Designing a minibinder against a Toprim-like protein

How does a small helical protein hold on to a surface where greasy side chains lie among charges of both signs? It has to cover the nonpolar atoms without stranding the polar groups around them. That was the problem posed by our target, a Toprim-like protein from Bacteroidales.

The target sequence, possibly one domain of the protein: MKRSGKPMASASGARRLTGISDTLPPHLQKYLTEERCINIEKAMPFLRCISYEVGGRHYQAIGFANQSGGYELRDSGSFKGTIAPKDITPIFTDRTEPVCIFEGFMDFLSFLSMKEEITNHCLVMNSVSNVARTIRYLNDRHLTHIRAFLDNDEAGRRAVQDFIKAGFHVEDMNIHYKDFKDLNEYHVSRVREQQKRKAQKQTHISITGQNKKSKQVKLKMK

The starting binder: SAAAELELLPRIRKNLRERVQRFIRRNFDSPPDARSGREIRRALRAYYRVSRMYRRILRRLERAAQ

The predicted pose of the binder on its target:
């Protein structure tokens, strides 16, 4: 009998899929819109609510499907998980290069939220462990030019090097968010900055309008 | 009328979202092709258009309530 200290019972029964829905409960919607600043209208066609069970406890998470029928999972906070199997997620495969490569689906949803229209072939790796699958996908389609939207960490930098060594023309897009851990953190920062500017404009316009009323009343002293 | 649109647009939006999800799943069937990507994009554009229409109606109702 083979016994592992943590993983056998946990890993194989860790996340048993019990349900899939195309609507999200309010707390997951709030997580996406408020914490991650995702445009939920744009994002919902790519997302499911995944109900799953671990050790008799029931959970719901945001699910993002991959090409093998598994799901990447996010819940509030820092939770990340997977419903096996692991794989990549190609999107907009009718488009040509450069192929936009994202490390995780939250990065893809950030990109989707930033852009008026996506004009690129997109591929979500779902993990830097899927670089080999990504290279195979690109080679099978004779695609050689990529834009990498990977995390600003050692694993992301190593993945870019792996693409370069495999012969791809790589634009490393992390130059645009060097001060942030990932594309989503950068996106959140920009959205919150924009919200601050809008609130300041709203207050300024309201104050200016009140001042104009006061001046008009004074001028109409007859 | 706004009342008819409030009943109809959410159902159309849901159906379009489901269509996008079906096309995404079909895109995973081997071998994927350029047609699958076009179908996803077209369904998404329709979904976004209906979503904008619905949002405009909600804003109109908010203004009228003031």
């Amino acid at each position: 009998m083979k016994r592992s200290g943590k993983p056998m019972a946990s890993a194989s029964g860790a996340r048993r899929l019990t349900g899939i829905s195309d609507t999200l409960p309010p707390h997951l919607q709030k997580y996406l819109t408020e914490e991650r600043c995702i445009n939920i209208e744009k994002a919902m066609p790519f997302l499911r609510c995944i109900s799953y069970e671990v050790g008799g406890r029931h959970y719901q998470a945001i699910g993002f499907a991959n090409q093998s029928g598994g799901y990447e999972l996010r819940d509030s906070g820092s939770f990340k998980g997977t419903i096996a199997p692991k794989d990549i997620t190609p999107i907009f495969t009718d488009r040509t290069e450069p192929v936009c490569i994202f490390e995780g689906f939250m990065d893809f949803l950030s990109f989707l939220s930033m852009k008026e229209e996506i004009t690129n072939h997109c591929l979500v790796m779902n993990s830097v462990s899927n670089v080999a699958r990504t290279i195979r996908y690109l080679n099978d389609r004779h695609l050689t030019h990529i834009r990498a939207f990977l995390d600003n960490d050692e694993a992301g930098r190593r993945a870019v090097q792996d693409f370069i060594k495999a012969g791809f023309h790589v634009e490393d897009m992390n130059i645009h968010y060097k001060d942030f851990k990932d594309l989503n953190e950068y996106h959140v920062s920009r959205v919150r900055e924009q919200q601050k500017r809008k609130a300041q404009k709203q207050t300024h316009i309201s104050i200016t309008g009140q001042n104009k009323k006061s001046k008009q009343v004074k001028l109409k002293m007859k | 009328s706004a009342a008819a649109e409030l009943e109809l647009l959410p159902r159309i939006r849901k159906n379009l979202r489901e269509r996008v999800q079906r096309f995404i799943r079909r895109n995973f069937d081997s071998p994927p092709d350029a047609r699958s990507g076009r179908e996803i994009r077209r369904a998404l554009r329709a979904y976004y258009r209906v979503s904008r229409m619905y949002r405009r109606i909600l804003r109109r109702l908010e203004r009228a309530a003031q």

All structures and outcomes here were computed rather than measured, with binding judged from models of the complex.

The binder presented two helices joined by a loop, lying across the target's Pro45, Phe46 and Phe92 and meeting charged residues on either side. In each round, a script made mutations in the best binder so far, which I'll call the parent sequence.

Round 1. We began with Arg17 to Ile and Asp33 to Ala, and predicted binding trailed far behind the parent's. In the first helix, Arg17 had formed a salt bridge with target Asp22 and rested on target Met44 and Pro45. In the loop, Asp33's backbone had hydrogen-bonded to target Thr93. Alanine keeps that backbone, so the salt bridge seemed the likelier loss, but the variant could not be placed reliably on the target.

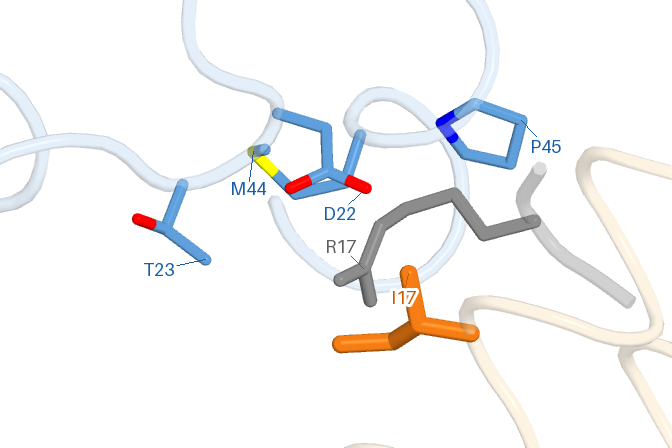
Arg17 to Ile, overlaid on the parent's pose near target Asp22, Met44 and Pro45, with the old side chain gray, the new one orange and target residues blue. Each close-up shows one of several predicted models, with close polar atoms joined by dashes; the text counts only contacts that most of the models share.

Round 2. Gln21 to Asp with Tyr48 to His was predicted to make a far poorer binder. Gln21, in the first helix, had hydrogen-bonded to the backbone of target Leu47, and Tyr48, in the second, to that of target Lys42. No trustworthy arrangement emerged, perhaps because both replacements were too short to reach.

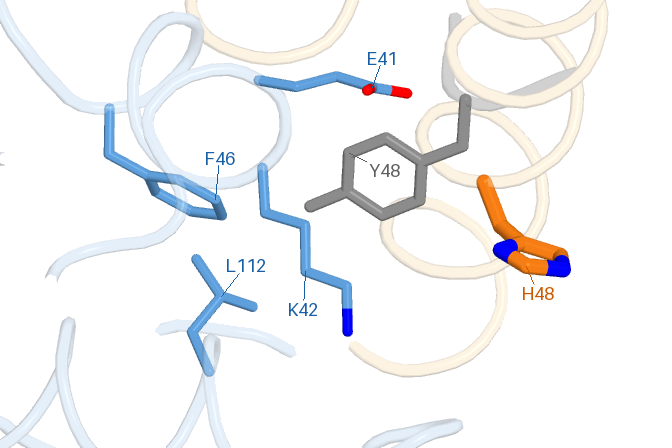
Tyr48 to His, overlaid on the parent's pose near target Glu41, Lys42, Phe46 and Leu112.

Round 3. Next came Arg17 to Leu and Arg41 to Glu, which hurt modelled binding severely. Arg41, in the second helix, had lain against target Phe92 and Arg95 and paired with target Asp94. Glutamate might have suited Arg95, but would put acid beside acid at Asp94, while leucine could not pair with target Asp22. With the binder's position uncertain, both explanations remained inferences.

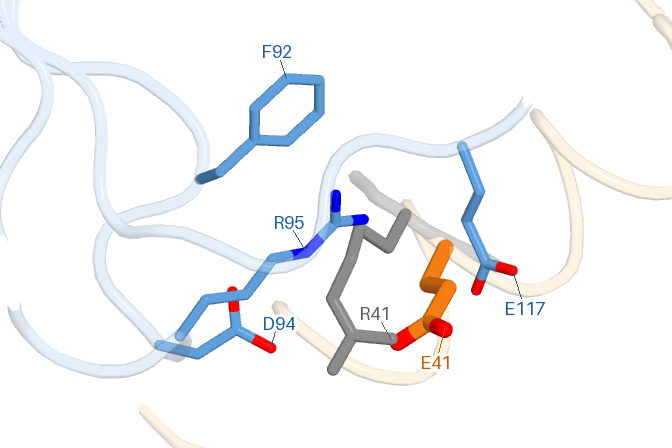
Arg41 to Glu beside target Phe92, Asp94, Arg95 and Glu117.

Round 4. With Tyr48 to Trp and Ser51 to His, computed binding fell far short of the parent's. Tyr48 had leaned on target Lys42, while Ser51, a turn along, only grazed target Glu41. Larger rings may have crowded this edge, and the tyrosine hydroxyl was gone, but there was no dependable complex to check.

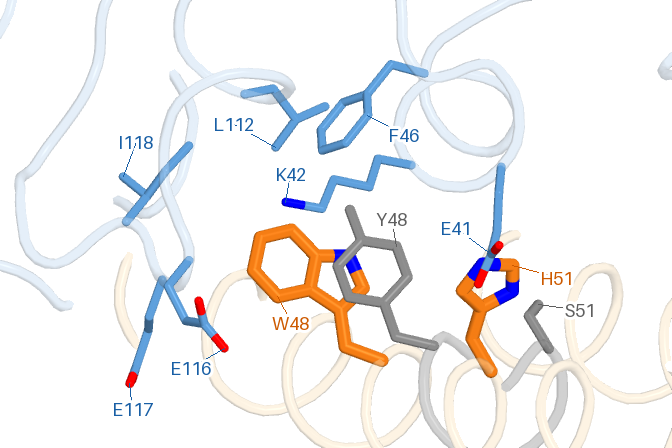
Tyr48 to Trp and Ser51 to His, superimposed on the parent's pose near target Glu41, Lys42, Phe46 and Leu112.

Round 5. Tyr47 to Glu and Arg52 to Tyr were predicted to leave a much weaker binder. In the second helix, Tyr47 had covered target Pro45 and hydrogen-bonded to the backbone of target Glu41, whereas Arg52 had no lasting partner. The variant's placement was unresolved, though trading a ring for an acid near Glu41 was a plausible cause.

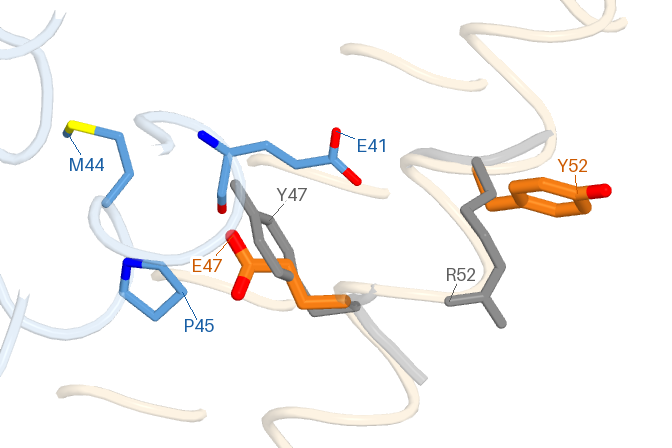
Tyr47 to Glu and Arg52 to Tyr, overlaid on the parent's pose near target Glu41, Met44 and Pro45.

Round 6. Arg38 to Leu was evaluated with Arg41 to Glu, and the pair badly damaged predicted binding. Both second-helix arginines had touched target Asp94. The model settled on no clear binding mode, and this second setback with Glu41 in the binder suggested that Asp94 favored a positive neighbor.

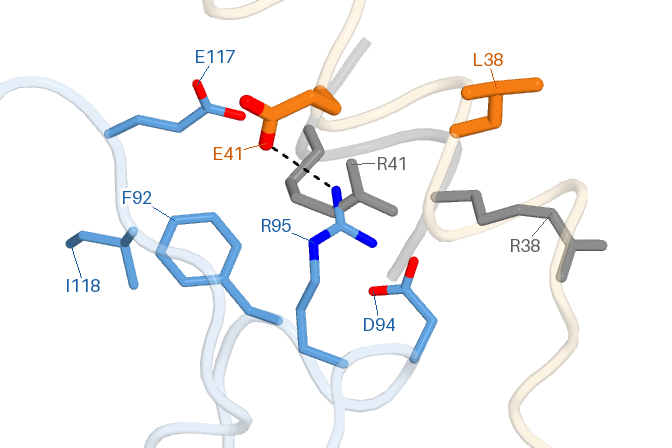
Arg41 to Glu and Arg38 to Leu beside target Phe92, Asp94 and Arg95.

Round 7. For Gln21 to Asp with Ala34 to Ser, expected binding lagged far behind the parent's. Ala34, early in the second helix, had touched target Asp94. Aspartate at 21 might have attracted target Arg48, which Gln21 had contacted, but it lacks glutamine's reach and hydrogen-bond donor. That may explain why neither variant carrying it docked convincingly.

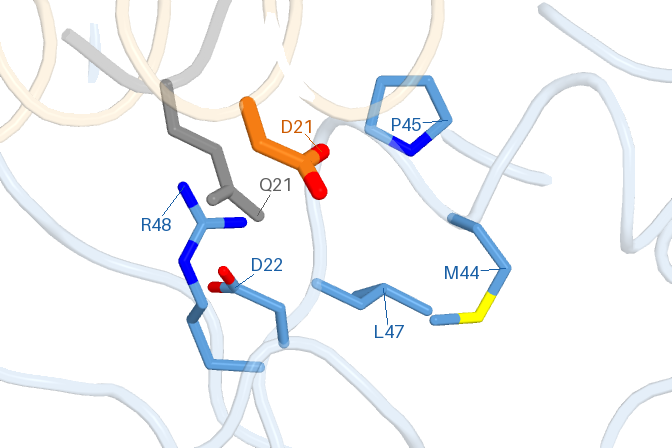
Gln21 to Asp beside target Pro45, Leu47 and Arg48.

Round 8. Arg17 to Lys and Tyr47 to Val gave what was predicted to be a far poorer binder. Lysine kept the charge facing target Asp22, but valine could offer neither tyrosine's ring to target Pro45 nor its hydroxyl to target Glu41. Without a credible complex, I could not apportion the blame.

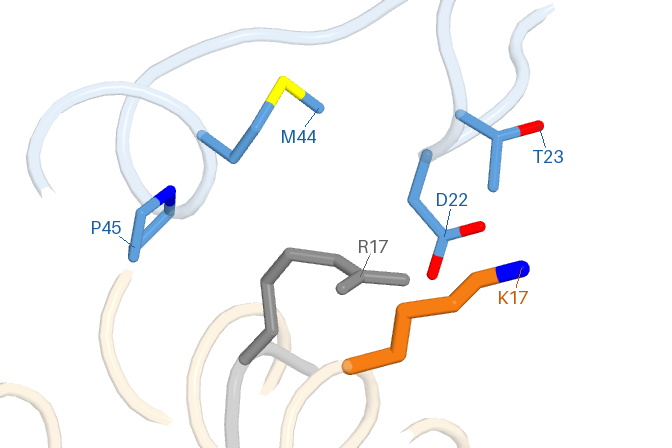
Arg17 to Lys, superimposed on the parent's pose near target Asp22, Met44 and Pro45.

Round 9. Then came Glu18 to Phe and Leu44 to Ile, which sharply reduced computed binding. The first removed a first-helix acid close to target Asp22. The second reshaped a second-helix side chain nestled against target Pro45, Phe46 and Phe92. Isoleucine branches nearer the backbone and may have fitted poorly, although the modelled geometry was too uncertain to tell.

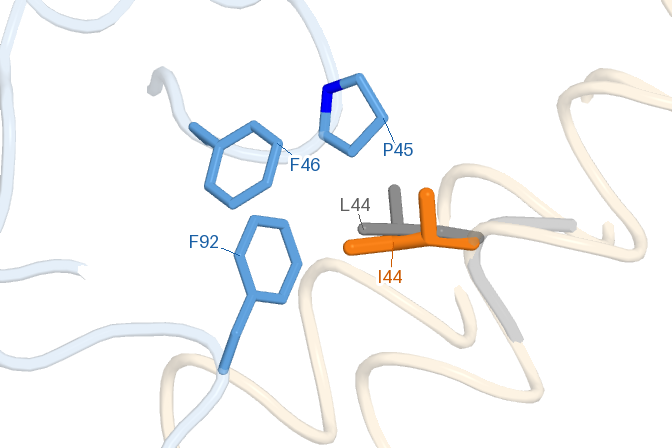
Leu44 to Ile beside target Pro45, Phe46 and Phe92.

Round 10. With Pro32 to Asp and Leu44 to Phe, predicted binding surpassed the parent's. In the loop, Pro32 had merely touched target Arg141, and aspartate made that a salt bridge. Phe44 kept target Pro45 and Phe46 and reached target Lys42 and Leu112, though not Phe92 in this model. Binder Tyr48 shifted its hydrogen bond to target Asn39, and binder Arg55 lost its salt bridge with target Glu41. Either the broader ring or the new charge pair could have brought the gain, and both mutations were carried forward.

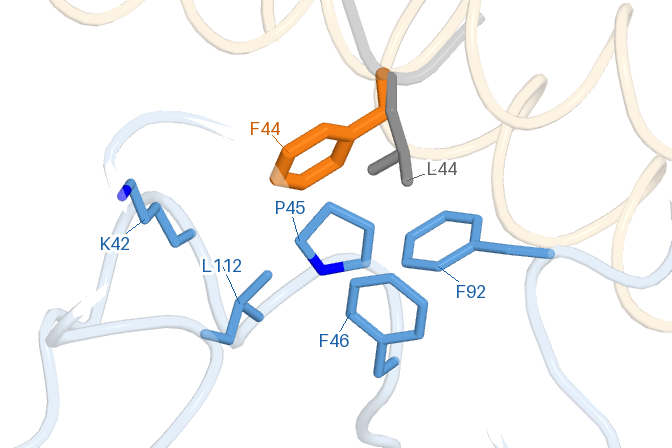
Leu44 to Phe among target Lys42, Pro45, Phe46, Phe92 and Leu112.

Round 11. Against this new parent, Phe28 to Tyr and Asp32 to Met were predicted to leave a far weaker binder. Phe28, late in the first helix, had rested on target Asn66, Gln67 and Thr89. An added hydroxyl may have been awkward there, and methionine could not form the salt bridge to target Arg141. No reliable structure distinguished these possibilities.

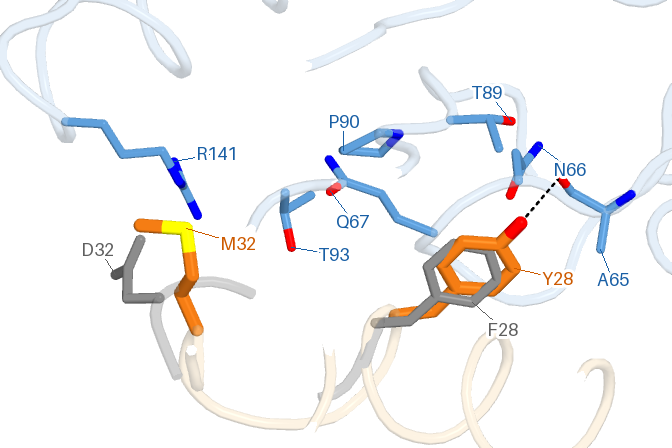
Phe28 to Tyr and Asp32 to Met near target Asn66, Gln67, Thr89 and Arg141.

Round 12. Tyr47 to Phe was tried with Ser51 to Pro, and modelled binding suffered greatly. Both original residues had hydrogen-bonded to target Glu41, and both hydroxyls were now gone. Proline may also have distorted the second helix, but the binder's placement was too doubtful to confirm a cause.

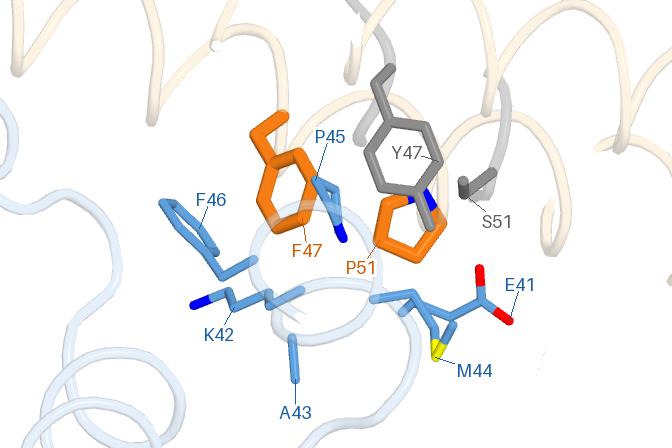
Tyr47 to Phe and Ser51 to Pro, overlaid on the parent's pose near target Glu41, Lys42 and Pro45.

Round 13. With Glu18 to Ala and Phe28 to Trp, computed binding exceeded the parent's. Alanine made no lasting contact but removed the negative charge near target Asp22. Tryptophan kept phenylalanine's partners, spread onto target Ala65 and Pro90, and hydrogen-bonded to Pro90's backbone, as an indole NH can and a phenyl ring cannot. Meanwhile, binder Asp32 switched its salt bridge from target Arg141 to Arg95. Less repulsion and a fuller fit may each have helped, and both mutations entered the parent sequence.

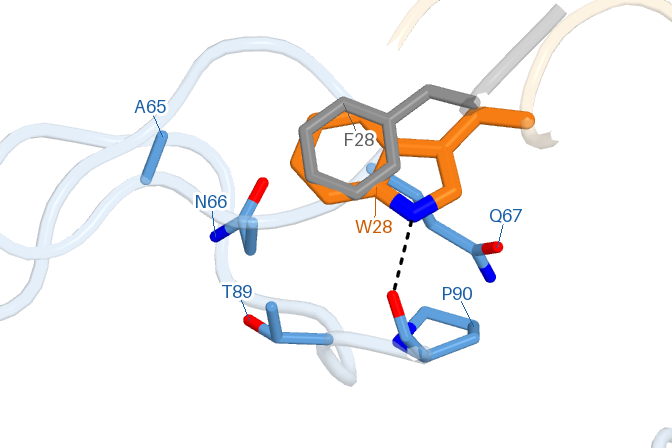
Phe28 to Trp among target Ala65, Asn66, Gln67, Thr89 and Pro90.

Round 14. Arg17 to Ala and Phe44 to Leu were predicted to make a poorer binder. Arg17, by now without its salt bridge, still lay across target Met44 and Pro45, while alanine reached only Pro45. Leucine retained target Pro45, Phe46 and Phe92 but gave up Lys42 and Leu112. Thinner packing at either position could have accounted for the decline.

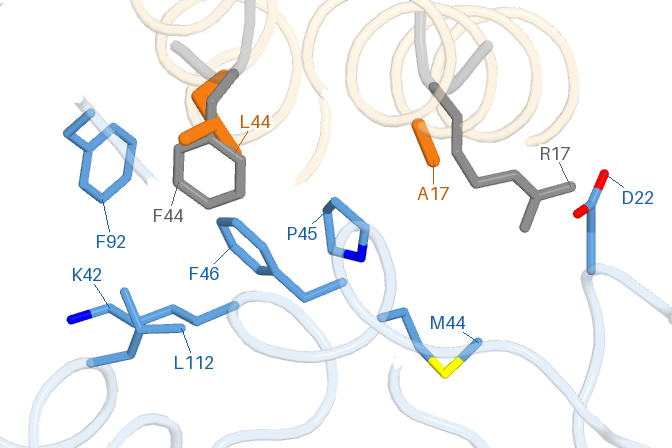
Phe44 to Leu and Arg17 to Ala near target Lys42, Met44, Pro45, Phe46 and Leu112.

Round 15. Arg17 to Ala was paired with Arg45 to Lys, which together hurt predicted binding. Alanine again lost target Met44. In the second helix, lysine preserved the salt bridge to target Glu117 but came near the positive target Arg95, which no longer paired with binder Asp32. Two declines sharing Ala17 suggested that arginine's length mattered, though neither isolated it.

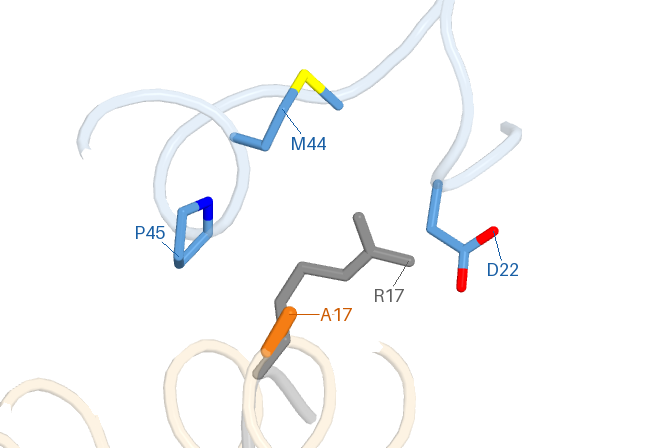
Arg17 to Ala beside target Asp22, Met44 and Pro45.

Round 16. With Phe44 to Trp and Arg45 to Asp, expected binding fell far below the parent's. Despite its size, tryptophan lost touch with target Phe92 and Leu112, and aspartate forfeited the salt bridge to target Glu117. Binder Arg41 also slipped off Phe92. An ill-fitting ring, the reversed charge or both could have been responsible.

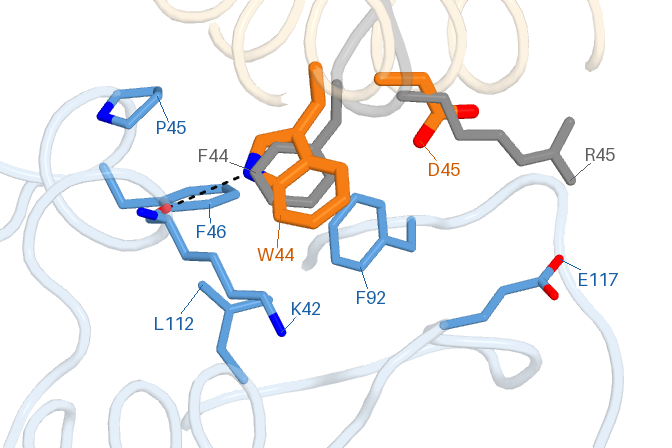
Phe44 to Trp and Arg45 to Asp near target Phe46, Phe92, Leu112 and Glu117.

The best design was therefore that of round 13, carrying Glu18 to Ala, Phe28 to Trp, Pro32 to Asp and Leu44 to Phe. Its interface was modelled with confidence, and it was predicted to bind far better than the starting design.

Its sequence: SAAAELELLPRIRKNLRARVQRFIRRNWDSPDDARSGREIRRAFRAYYRVSRMYRRILRRLERAAQ

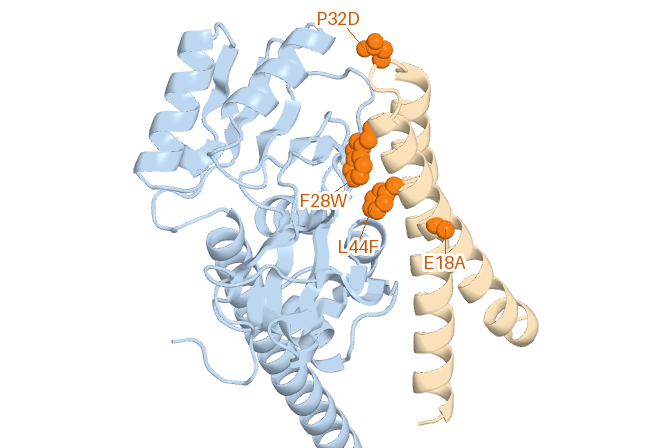
The final complex, with the target pale blue, the binder pale orange and the side chains changed from the start as orange spheres.

So what did this target want? The predictions favored two aromatic anchors on the binder: phenylalanine at 44, against target Pro45, Phe46, Phe92 and Leu112, and tryptophan at 28, offering a broad face and a hydrogen bond at target Pro90. Binder Val20, Ile24 and Ile40 supplied further nonpolar packing.

Around these, the predictions favored complementary polar groups: binder Arg41 and Arg45 facing target Asp94 and Glu117, an acid at 32 within reach of a target arginine, and a small neutral residue at 18. They also favored keeping the binder's long Arg17, its Tyr48 against target Lys42, and the hydrogen bonds of its Gln21, Tyr47 and Ser51.

They disfavored variants with acids at binder positions 21, 41, 45 or 47, shorter side chains at 17, proline at 51, or isoleucine or tryptophan at 44. Because mutations always came in pairs, each of these single-position preferences remained an inference.